Tuning a nanobody against a halobacterial DUF952 protein

An aspartate set among valines is the landmark of this site, a negative charge on an otherwise greasy stretch of helix. The target is a DUF952 domain-containing protein from Halobacteria, possibly just one domain of it, and the binder is a nanobody. Every structure and outcome here comes from a model's prediction, not from an experiment.

The target sequence: MAYIAHILAPADWETFEQTEEYRPASLDEQGFVHCSKLGQIVVVADVAHAHRDEWVLLLLDESRLEAPVRYETNEDGGSSFPHVYGPLTLDAVVDSFDFERDQTGFRLPEGLLNYESVR

The starting nanobody: EVQLVESGGGLVQPGGSLRLSCAASGFTISRRAMAWFRQAPGKEREFVAESFGPLGIDYGASVVGRFTMSRDDSKNTVYLQMNSLRAEDTAVYYCAAVQYTEYDRRYPYWGQGTLVTVSS

The predicted pose of the binder on its target:
């Protein structure tokens, strides 16, 4: 069982909860939803999400996603990122966390450690 | 100035072990991702491992289960413990600093490398 994470604005999460489907701009623009391995969450957030202090972190069960998940790298060949080639559906969301930034950066939610059996 | 200095390479028999070190200066490794790569003669550089910071380490498929990356932020150093070494592990091993961008990453800083030779 593999878990991956997605970070989104609280308003987008409210909409996602109501409509049960999430289609961020990246899906239309790039063809996939940007996600992170659990170990990547903070390093990505400190760069990509530093313009706001408050986000929602979604924990996704990869096996519940109907859309293909591809682990892709760039031309440098380093570590890969999970890309979801389709909308997220609510039944793939295992948990959600308030995800906040302070003056030292983002902090990993404590409840996420309940799922640390992943890599 | 940023420097990464690898050490611990050498000649070892198949099945043996080595521990590599990479000491960083000019920046702190805390909360930063650090990586190991290797390059065998005549081959492309190969990803070995990446530590994302406090949680999570990713390994290349050819070394998973045999190599273990670790870090000691207080010494500003990362390590690569290499066990069950094989002839195909012969390479120059490089330490790299990782720079994350929006859902991507680059490797702007590299050490000079340390040679590991696995031969009977």
């Amino acid at each position: 069982m593999a878990y991956i994470a997605h970070i989104l604005a609280p308003a987008d999460w409210e909409t996602f909860e109501q409509t049960e489907e999430y289609r961020p701009a990246s899906l239309d623009e790039q063809g996939f939803v940007h996600c992170s391995k659990l170990g990547q969450i903070v390093v990505v957030a400190d760069v990509a999400h530093a313009h706001r202090d408050e986000w929602v972190l979604l924990l996704l069960d990869e096996s519940r996603l109907e859309a293909p998940v591809r682990y892709e790298t760039n031309e440098d060949g380093g570590s890969s990122f999970p890309h979801v080639y389709g909308p997220l559906t609510l039944d793939a969301v295992v948990d959600s966390f308030d995800f906040e930034r302070d003056q030292t950066g983002f902090r990993l939610p404590e409840g996420l450690l309940n799922y640390e059996s992943v890599r | 100035e940023v420097q990464l200095v690898e050490s611990g390479g050498g000649l070892v028999q198949p099945g043996g072990s080595l521990r590599l070190s990479c000491a960083a200066s000019g920046f702190t490794i805390s909360r930063r991702a650090m990586a190991w790569f290797r390059q065998a003669p005549g081959k492309e550089r190969e990803f070995v491992a990446e530590s994302f910071g406090p949680l999570g380490i990713d390994y290349g498929a050819s070394v998973v289960g045999r190599f273990t990356m670790s870090r000691d932020d207080s010494k500003n150093t990362v390590y690569l413990q290499m066990n069950s070494l094989r002839a195909e592990d012969t390479a120059v091993y490089y330490c790299a600093a990782v720079q994350y961008t929006e859902y991507d990453r680059r490797y702007p800083y590299w050490g000079q490398g340390t040679l590991v030779t696995v031969s009977s």

Numbering runs sequentially along each chain, not by an antibody scheme. The landmark aspartate is the target's Asp46, which starts out salt-bridged to Arg31 in the binder's CDR1. In CDR2, the binder's Asp58 pairs with the target's Lys37, while CDR3 reaches from the helix to the target loop running from Asn74 to Ser80. All mutations are in the binder, and each mutant is built on and compared with the running best, initially the starting nanobody.

What is the predicted effect of G56F+T101I+E102Y+Y103V on complex formation? It is favoured, and this mutant becomes the running best. The pose shifts. In CDR2, Phe56 covers the target's Lys37, Gly39 and Gln40, where glycine offered almost nothing. In CDR3, Ile101 settles against the target's Val44, Val47 and Ala48, which threonine hardly engaged. Tyr102 takes over much of the old Tyr103's role, lying against the target's His34, Val44, Ala48 and His49 and hydrogen-bonding to His49, while Val103 makes a backbone hydrogen bond to the target's Asn74. Better nonpolar coverage probably helps, though no single mutation can be credited.

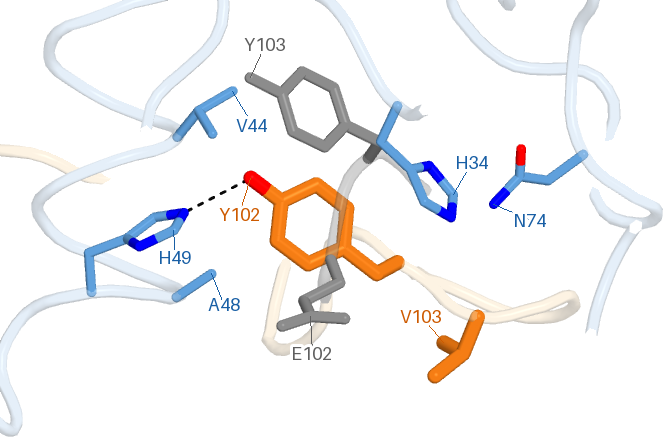
Y103V and E102Y near the target's His34, Val44, Ala48, His49 and Asn74, with the old binder laid onto the new pose; old side chains are gray, new ones orange and target residues blue. The close-ups each come from a single predicted structure, whose polar contacts are dashed; the description keeps to bonds found in a majority of the models.

Hypothetically, would R31E+R32L make this binder worse or better at binding? Much worse, by prediction. Arg31 forms the salt bridge with the target's Asp46 and hydrogen-bonds to the target backbone at Thr104 and Phe106. Glutamate loses these bonds and brings a negative charge toward the aspartate, a likely cause of the drop. Its CDR1 neighbour at position 32 only grazes the helix as either residue.

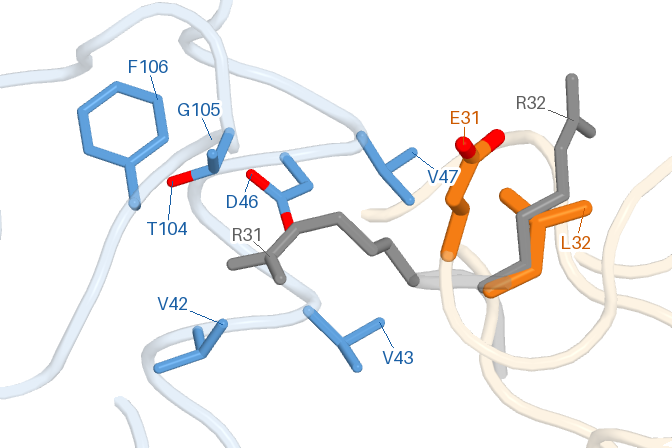
R31E and R32L near the target's Val43, Asp46, Val47, Thr104 and Phe106.

Does F52Y+Y102S raise predicted binding? It doesn't; it lowers it. Phe52 in CDR2 rests against the target's Gln40, Val43, Ser79 and Phe81. In a shifted pose, tyrosine hydrogen-bonds to Gln40 and touches Gly39 but leaves the rest of that patch, which may suit a ring without a hydroxyl. Ser102 also gives up the tyrosine's hold on the target's His34 and His49, so either mutation could be responsible.

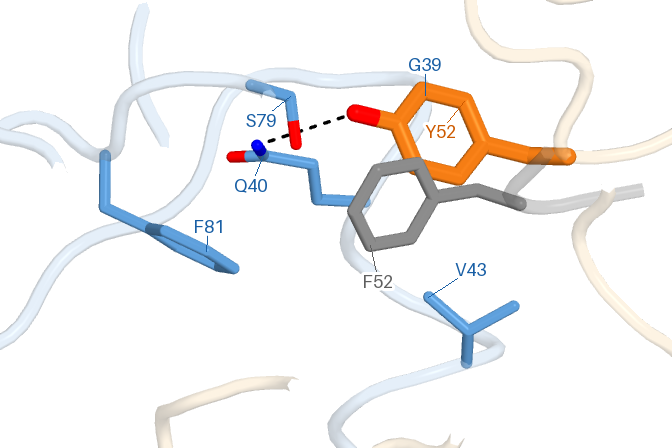
F52Y beside the target's Gly39, Gln40, Val43, Ser79 and Phe81.

Suppose someone swapped in Y100G+R106L: would that be an upgrade? No, the model sees a large downgrade. Arg106 in CDR3 lies along the target's Asn74 and Phe81, with hydrogen bonds to Asp76 and the Ser79 backbone. Leucine merely brushes Asp76 and has no polar tip to offer. Tyr100 makes little contact, but glycine in its place may loosen CDR3.

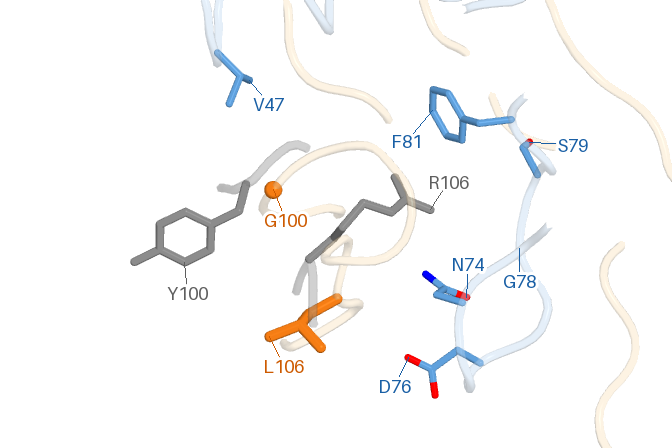
R106L and Y100G near the target's Val47, Asn74, Asp76, Ser79 and Phe81.

How is D58G+D104V predicted to affect complex formation? It is strongly disfavoured, and the model cannot place the binder reliably. Glycine removes the Asp58 side chain that pairs with the target's Lys37 and hydrogen-bonds to its Ser79. Asp104 in CDR3 sits near the like charge of the target's Glu75, but shares a backbone hydrogen bond with it. Any relief of that repulsion by valine is apparently outweighed.

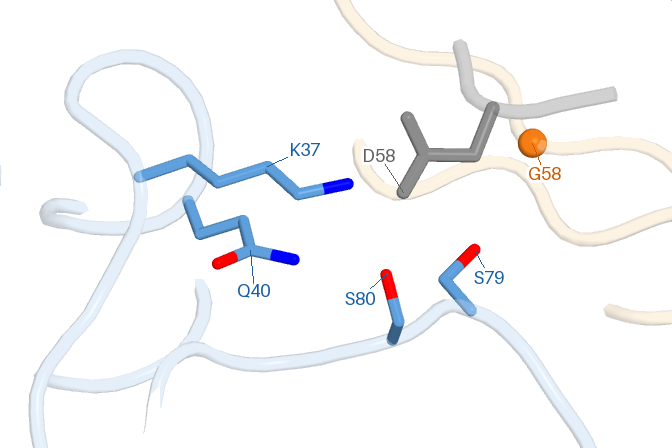
D58G beside the target's Lys37, Gln40, Ser79 and Ser80.

Would D104G+Y107S leave the binder worse off or better? Far worse, the prediction says. Tyr107 in CDR3 lies over the target's Asp76 and Gly78 and makes a backbone hydrogen bond to Asp76; serine keeps no lasting contact. The pose moves, and the backbone at position 104 bonds to the target's Asn74 instead of Glu75. Losing a ring while adding a flexible glycine plausibly unsettles the grip on this loop.

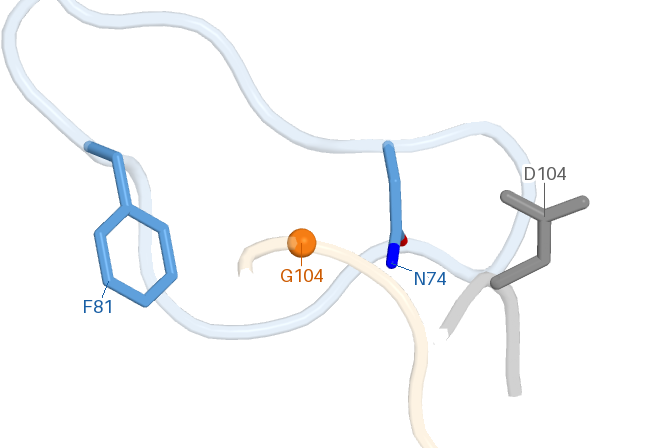
D104G near the target's Asn74 and Phe81, with the old binder laid onto the new pose.

Does P54N+P108T raise binding in the model? It does, and this mutant is the new running best. Neither position, one in CDR2 and one in CDR3, holds steadily to the target before or after. The binder's Arg106 trades its hydrogen bond to the target's Ser79 backbone for one to Asn74. Replacing rigid prolines may let the loops relax, but the contacts don't explain the gain.

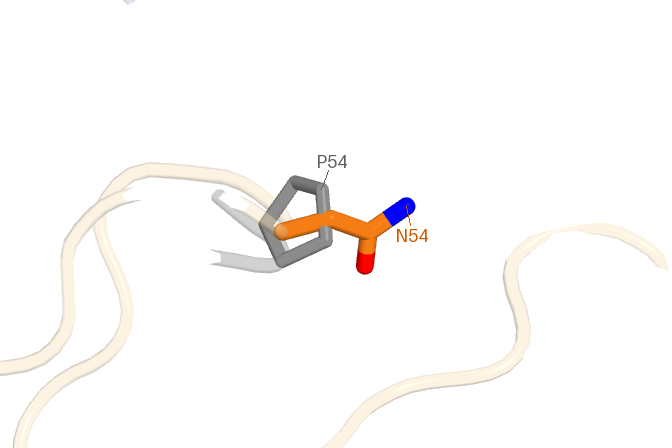
P54N, with no target residue close enough to be drawn.

If A33L+G53W+R105N+Y107N went in, would that be an upgrade? No, a steep predicted downgrade. Leu33 in CDR1 and Trp53 in CDR2 press on the target's Val43, which their small predecessors only grazed, but the pose shifts and the binder's Arg31 loses its salt bridge. In CDR3, Asn105 drops arginine's salt bridge to the target's Glu75, and Asn107 lets go of its Asp76 and Gly78. The added bulk may push the binder aside while its hold on the loop weakens.

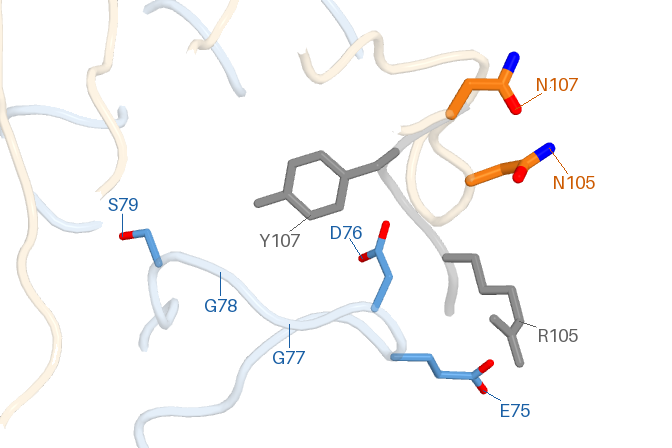
Y107N and R105N along the target's Glu75 to Ser79.

What does the model predict for complex formation with F56I+Y100F+D104N+R106K? It is heavily disfavoured, and no trustworthy arrangement emerges. The mutations look mild, yet isoleucine lacks the flat ring that covers the target's Gly39 and Gln40, and lysine lacks the broad bonding group of Arg106, which meets the target's Asn74. Position 100 loses a hydroxyl and position 104 a charge. Which change matters most is unresolved.

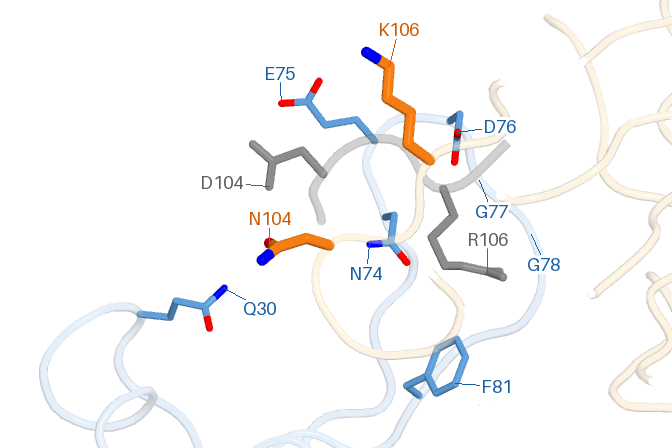
R106K and D104N near the target's Asn74 to Gly78 and Phe81, with the mutant laid onto the earlier design's pose.

Would A33I+E50Q+F56Q+R105N make binding worse or better? Much worse by computation, with the binder's position left uncertain. Glu50 in CDR2 hydrogen-bonds to the target's Ser79 and its backbone, and neutral glutamine may be a weaker acceptor. The mutant also removes the Phe56 ring and the Arg105 salt bridge, and enlarges position 33 beside the target's Val43. Any of these could contribute.

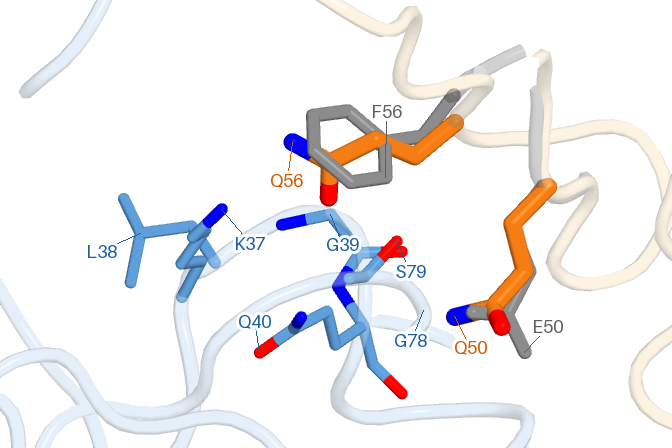
F56Q and E50Q near the target's Lys37, Gly39, Gln40 and Ser79, with the mutant laid onto the earlier design's pose.

Is predicted binding raised by R105Y+Y107K? It isn't; it falls. Tyr105 cannot replace the salt bridge to the target's Glu75 and only skims its Asn74. Lys107 might seem suited to an acidic loop, yet it finds no stable partner where tyrosine covered the target's Asp76 and Gly78. The order of charge and ring seems to matter.

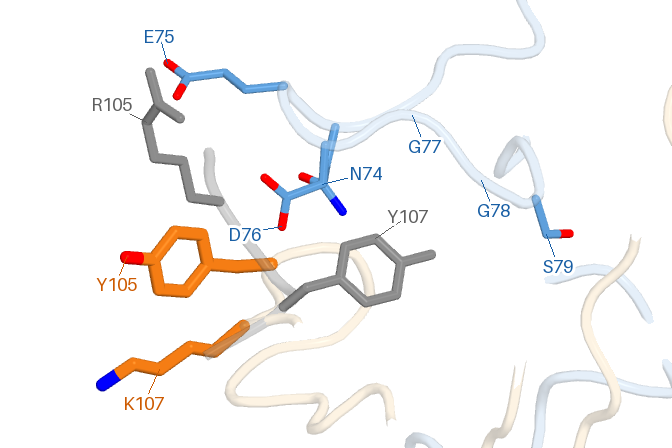
Y107K and R105Y along the target's Asn74 to Ser79.

Suppose F56R+Y102S were swapped in: an upgrade? No, more of a wash in the prediction, so the running best stays. Arg56 lies against the target's Lys37 and Gly39, accepting a like charge nearby while gaining a salt bridge to the target's Glu116. Ser102 loses the tyrosine's contacts, including the hydrogen bond to the target's His49. Either the new bridge offsets that loss, or Tyr102 matters less than its contacts suggest.

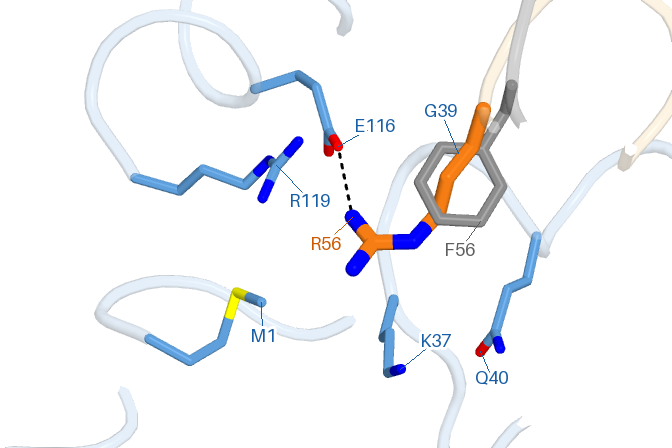
F56R near the target's Lys37, Gly39, Gln40 and Glu116.

What is the expected outcome of Y102E+Y107K for complex formation? It is disfavoured. Glu102 leaves the target's histidines and only brushes its Val44 and Ala48, poor company for a charge. Lys107 again fails to hold the target's loop, and the binder's Arg31 loses some packing. Both mutants carrying Y107K decline, which casts suspicion on it without isolating it.

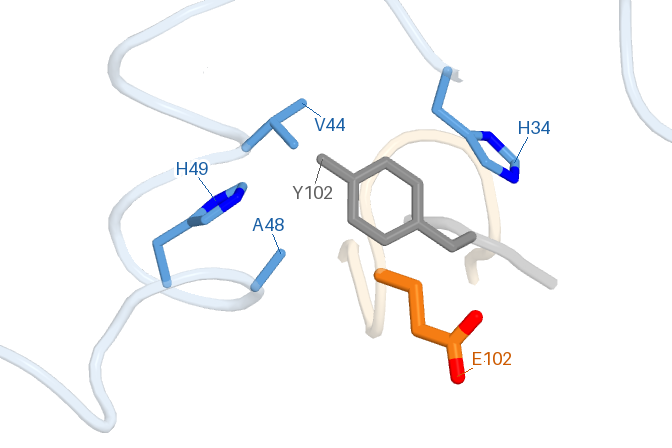
Y102E beside the target's His34, Val44, Ala48 and His49.

Hypothetically, would I101L+Y107F make the binder worse or better? Better, the model predicts, and it becomes the running best. Leu101 meets the same target residues as isoleucine, Val44, Val47 and Ala48. Phe107 keeps the backbone hydrogen bond and the cover over the target's Asp76 and Gly78, so the hydroxyl looks dispensable. Elsewhere the binder's Leu55 reaches the target's Val42, and its Arg106 regains the bond to the Ser79 backbone. A subtly better fit is plausible.

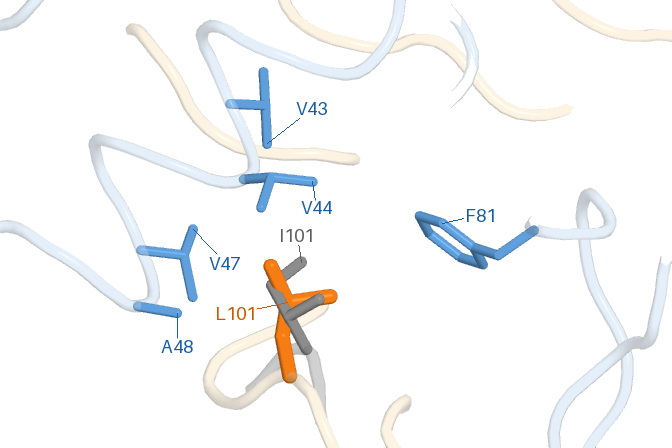
I101L beside the target's Val43, Val44, Val47, Ala48 and Phe81.

Does Y100Q+V103S raise computed binding? It doesn't; it lowers it. Position 100 still just grazes the target's Val47, and position 103 keeps its backbone bond to the target's Asn74. The binder's Arg106 does lose its bond to the target's Ser79 backbone, but the contacts explain little. Tyrosine and valine may help shape CDR3.

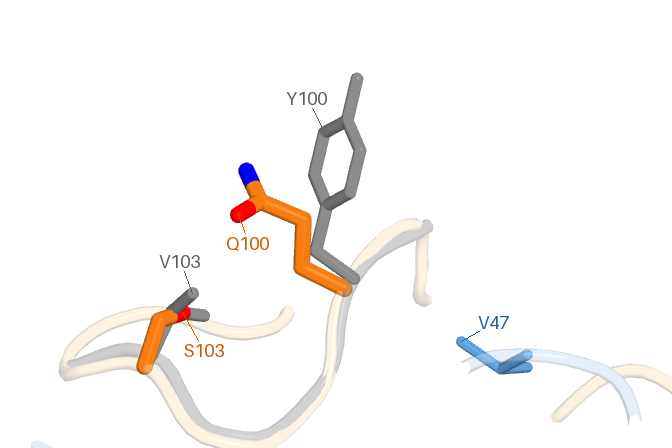
V103S and Y100Q with the target's Val47.

Would swapping in R31G+R105K be an upgrade? No, it is modelled as a major downgrade. Glycine gives up the salt bridge to the target's Asp46 and the bonds to the backbone of its Thr104 and Phe106. Lys105 stays against the target's Glu75 and Asp76 but loses the salt bridge despite keeping its charge. As this mutant adds no repulsion, the missing arginine bonds seem costly in themselves.

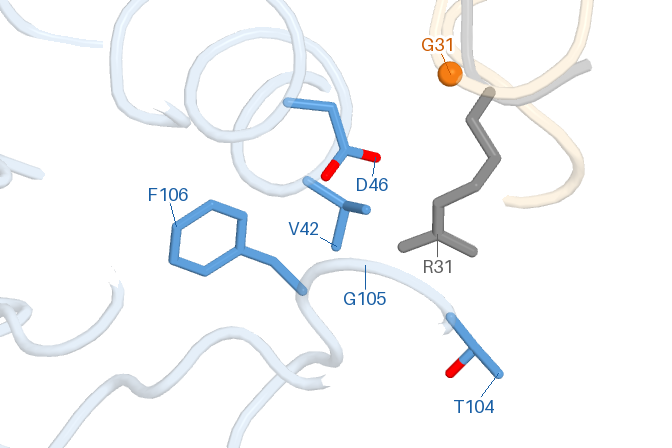
R31G near the target's Val42, Asp46, Thr104, Gly105 and Phe106.

How is complex formation predicted to respond to A33Y+D58E? It is strongly disfavoured, with no dependable placement of the binder. Glutamate keeps the charge of Asp58 but may be too long to engage the target's Lys37 and Ser79 together. Tyrosine at position 33 may crowd the target's Val43. The two effects cannot be separated.

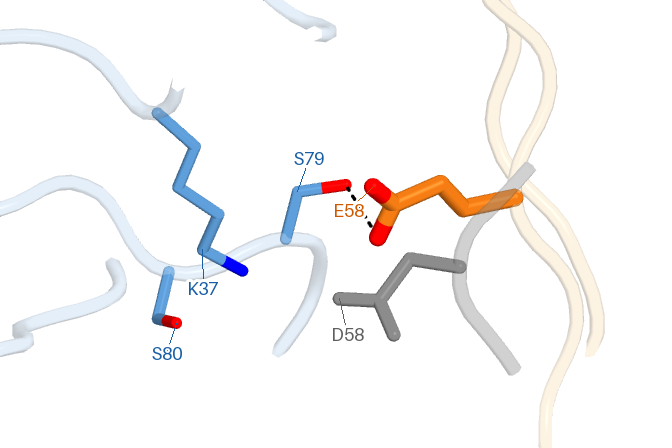
D58E beside the target's Lys37, Ser79 and Ser80.

The best design overall carries P54N+G56F+T101L+E102Y+Y103V+Y107F+P108T relative to the start. It is predicted to bind far better, with a confidently modelled interface.

Its sequence: EVQLVESGGGLVQPGGSLRLSCAASGFTISRRAMAWFRQAPGKEREFVAESFGNLFIDYGASVVGRFTMSRDDSKNTVYLQMNSLRAEDTAVYYCAAVQYLYVDRRFTYWGQGTLVTVSS

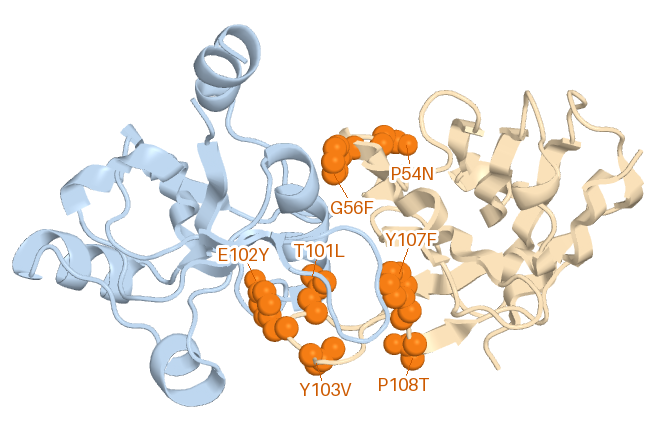
The whole final complex, with the target pale blue, the binder pale orange and side chains that differ from the start as orange spheres.

What does this target want from a binder? Since the mutations came in groups, the lessons are inferences. The predictions favour polar anchors: the binder's Arg31 at the target's Asp46, Asp58 at its Lys37 and Ser79, Glu50 at its Ser79, and Arg105 and Arg106 along its acidic loop.

Between those anchors they favour nonpolar cover: the binder's Phe52 over the target's Val43 and Phe81, Leu101 on its helix, and Phe107 over its Asp76 and Gly78. The binder's Phe56 and Tyr102 also fit, although arginine and serine together do about as well there.

The predictions discourage replacing the anchors, even with the same charge, enlarging the binder's Ala33, or removing the ring at position 107. Mutants that alter its Tyr100 or Asp104 also fare poorly, so sparse contact or a nearby like charge is not reason enough to change a residue.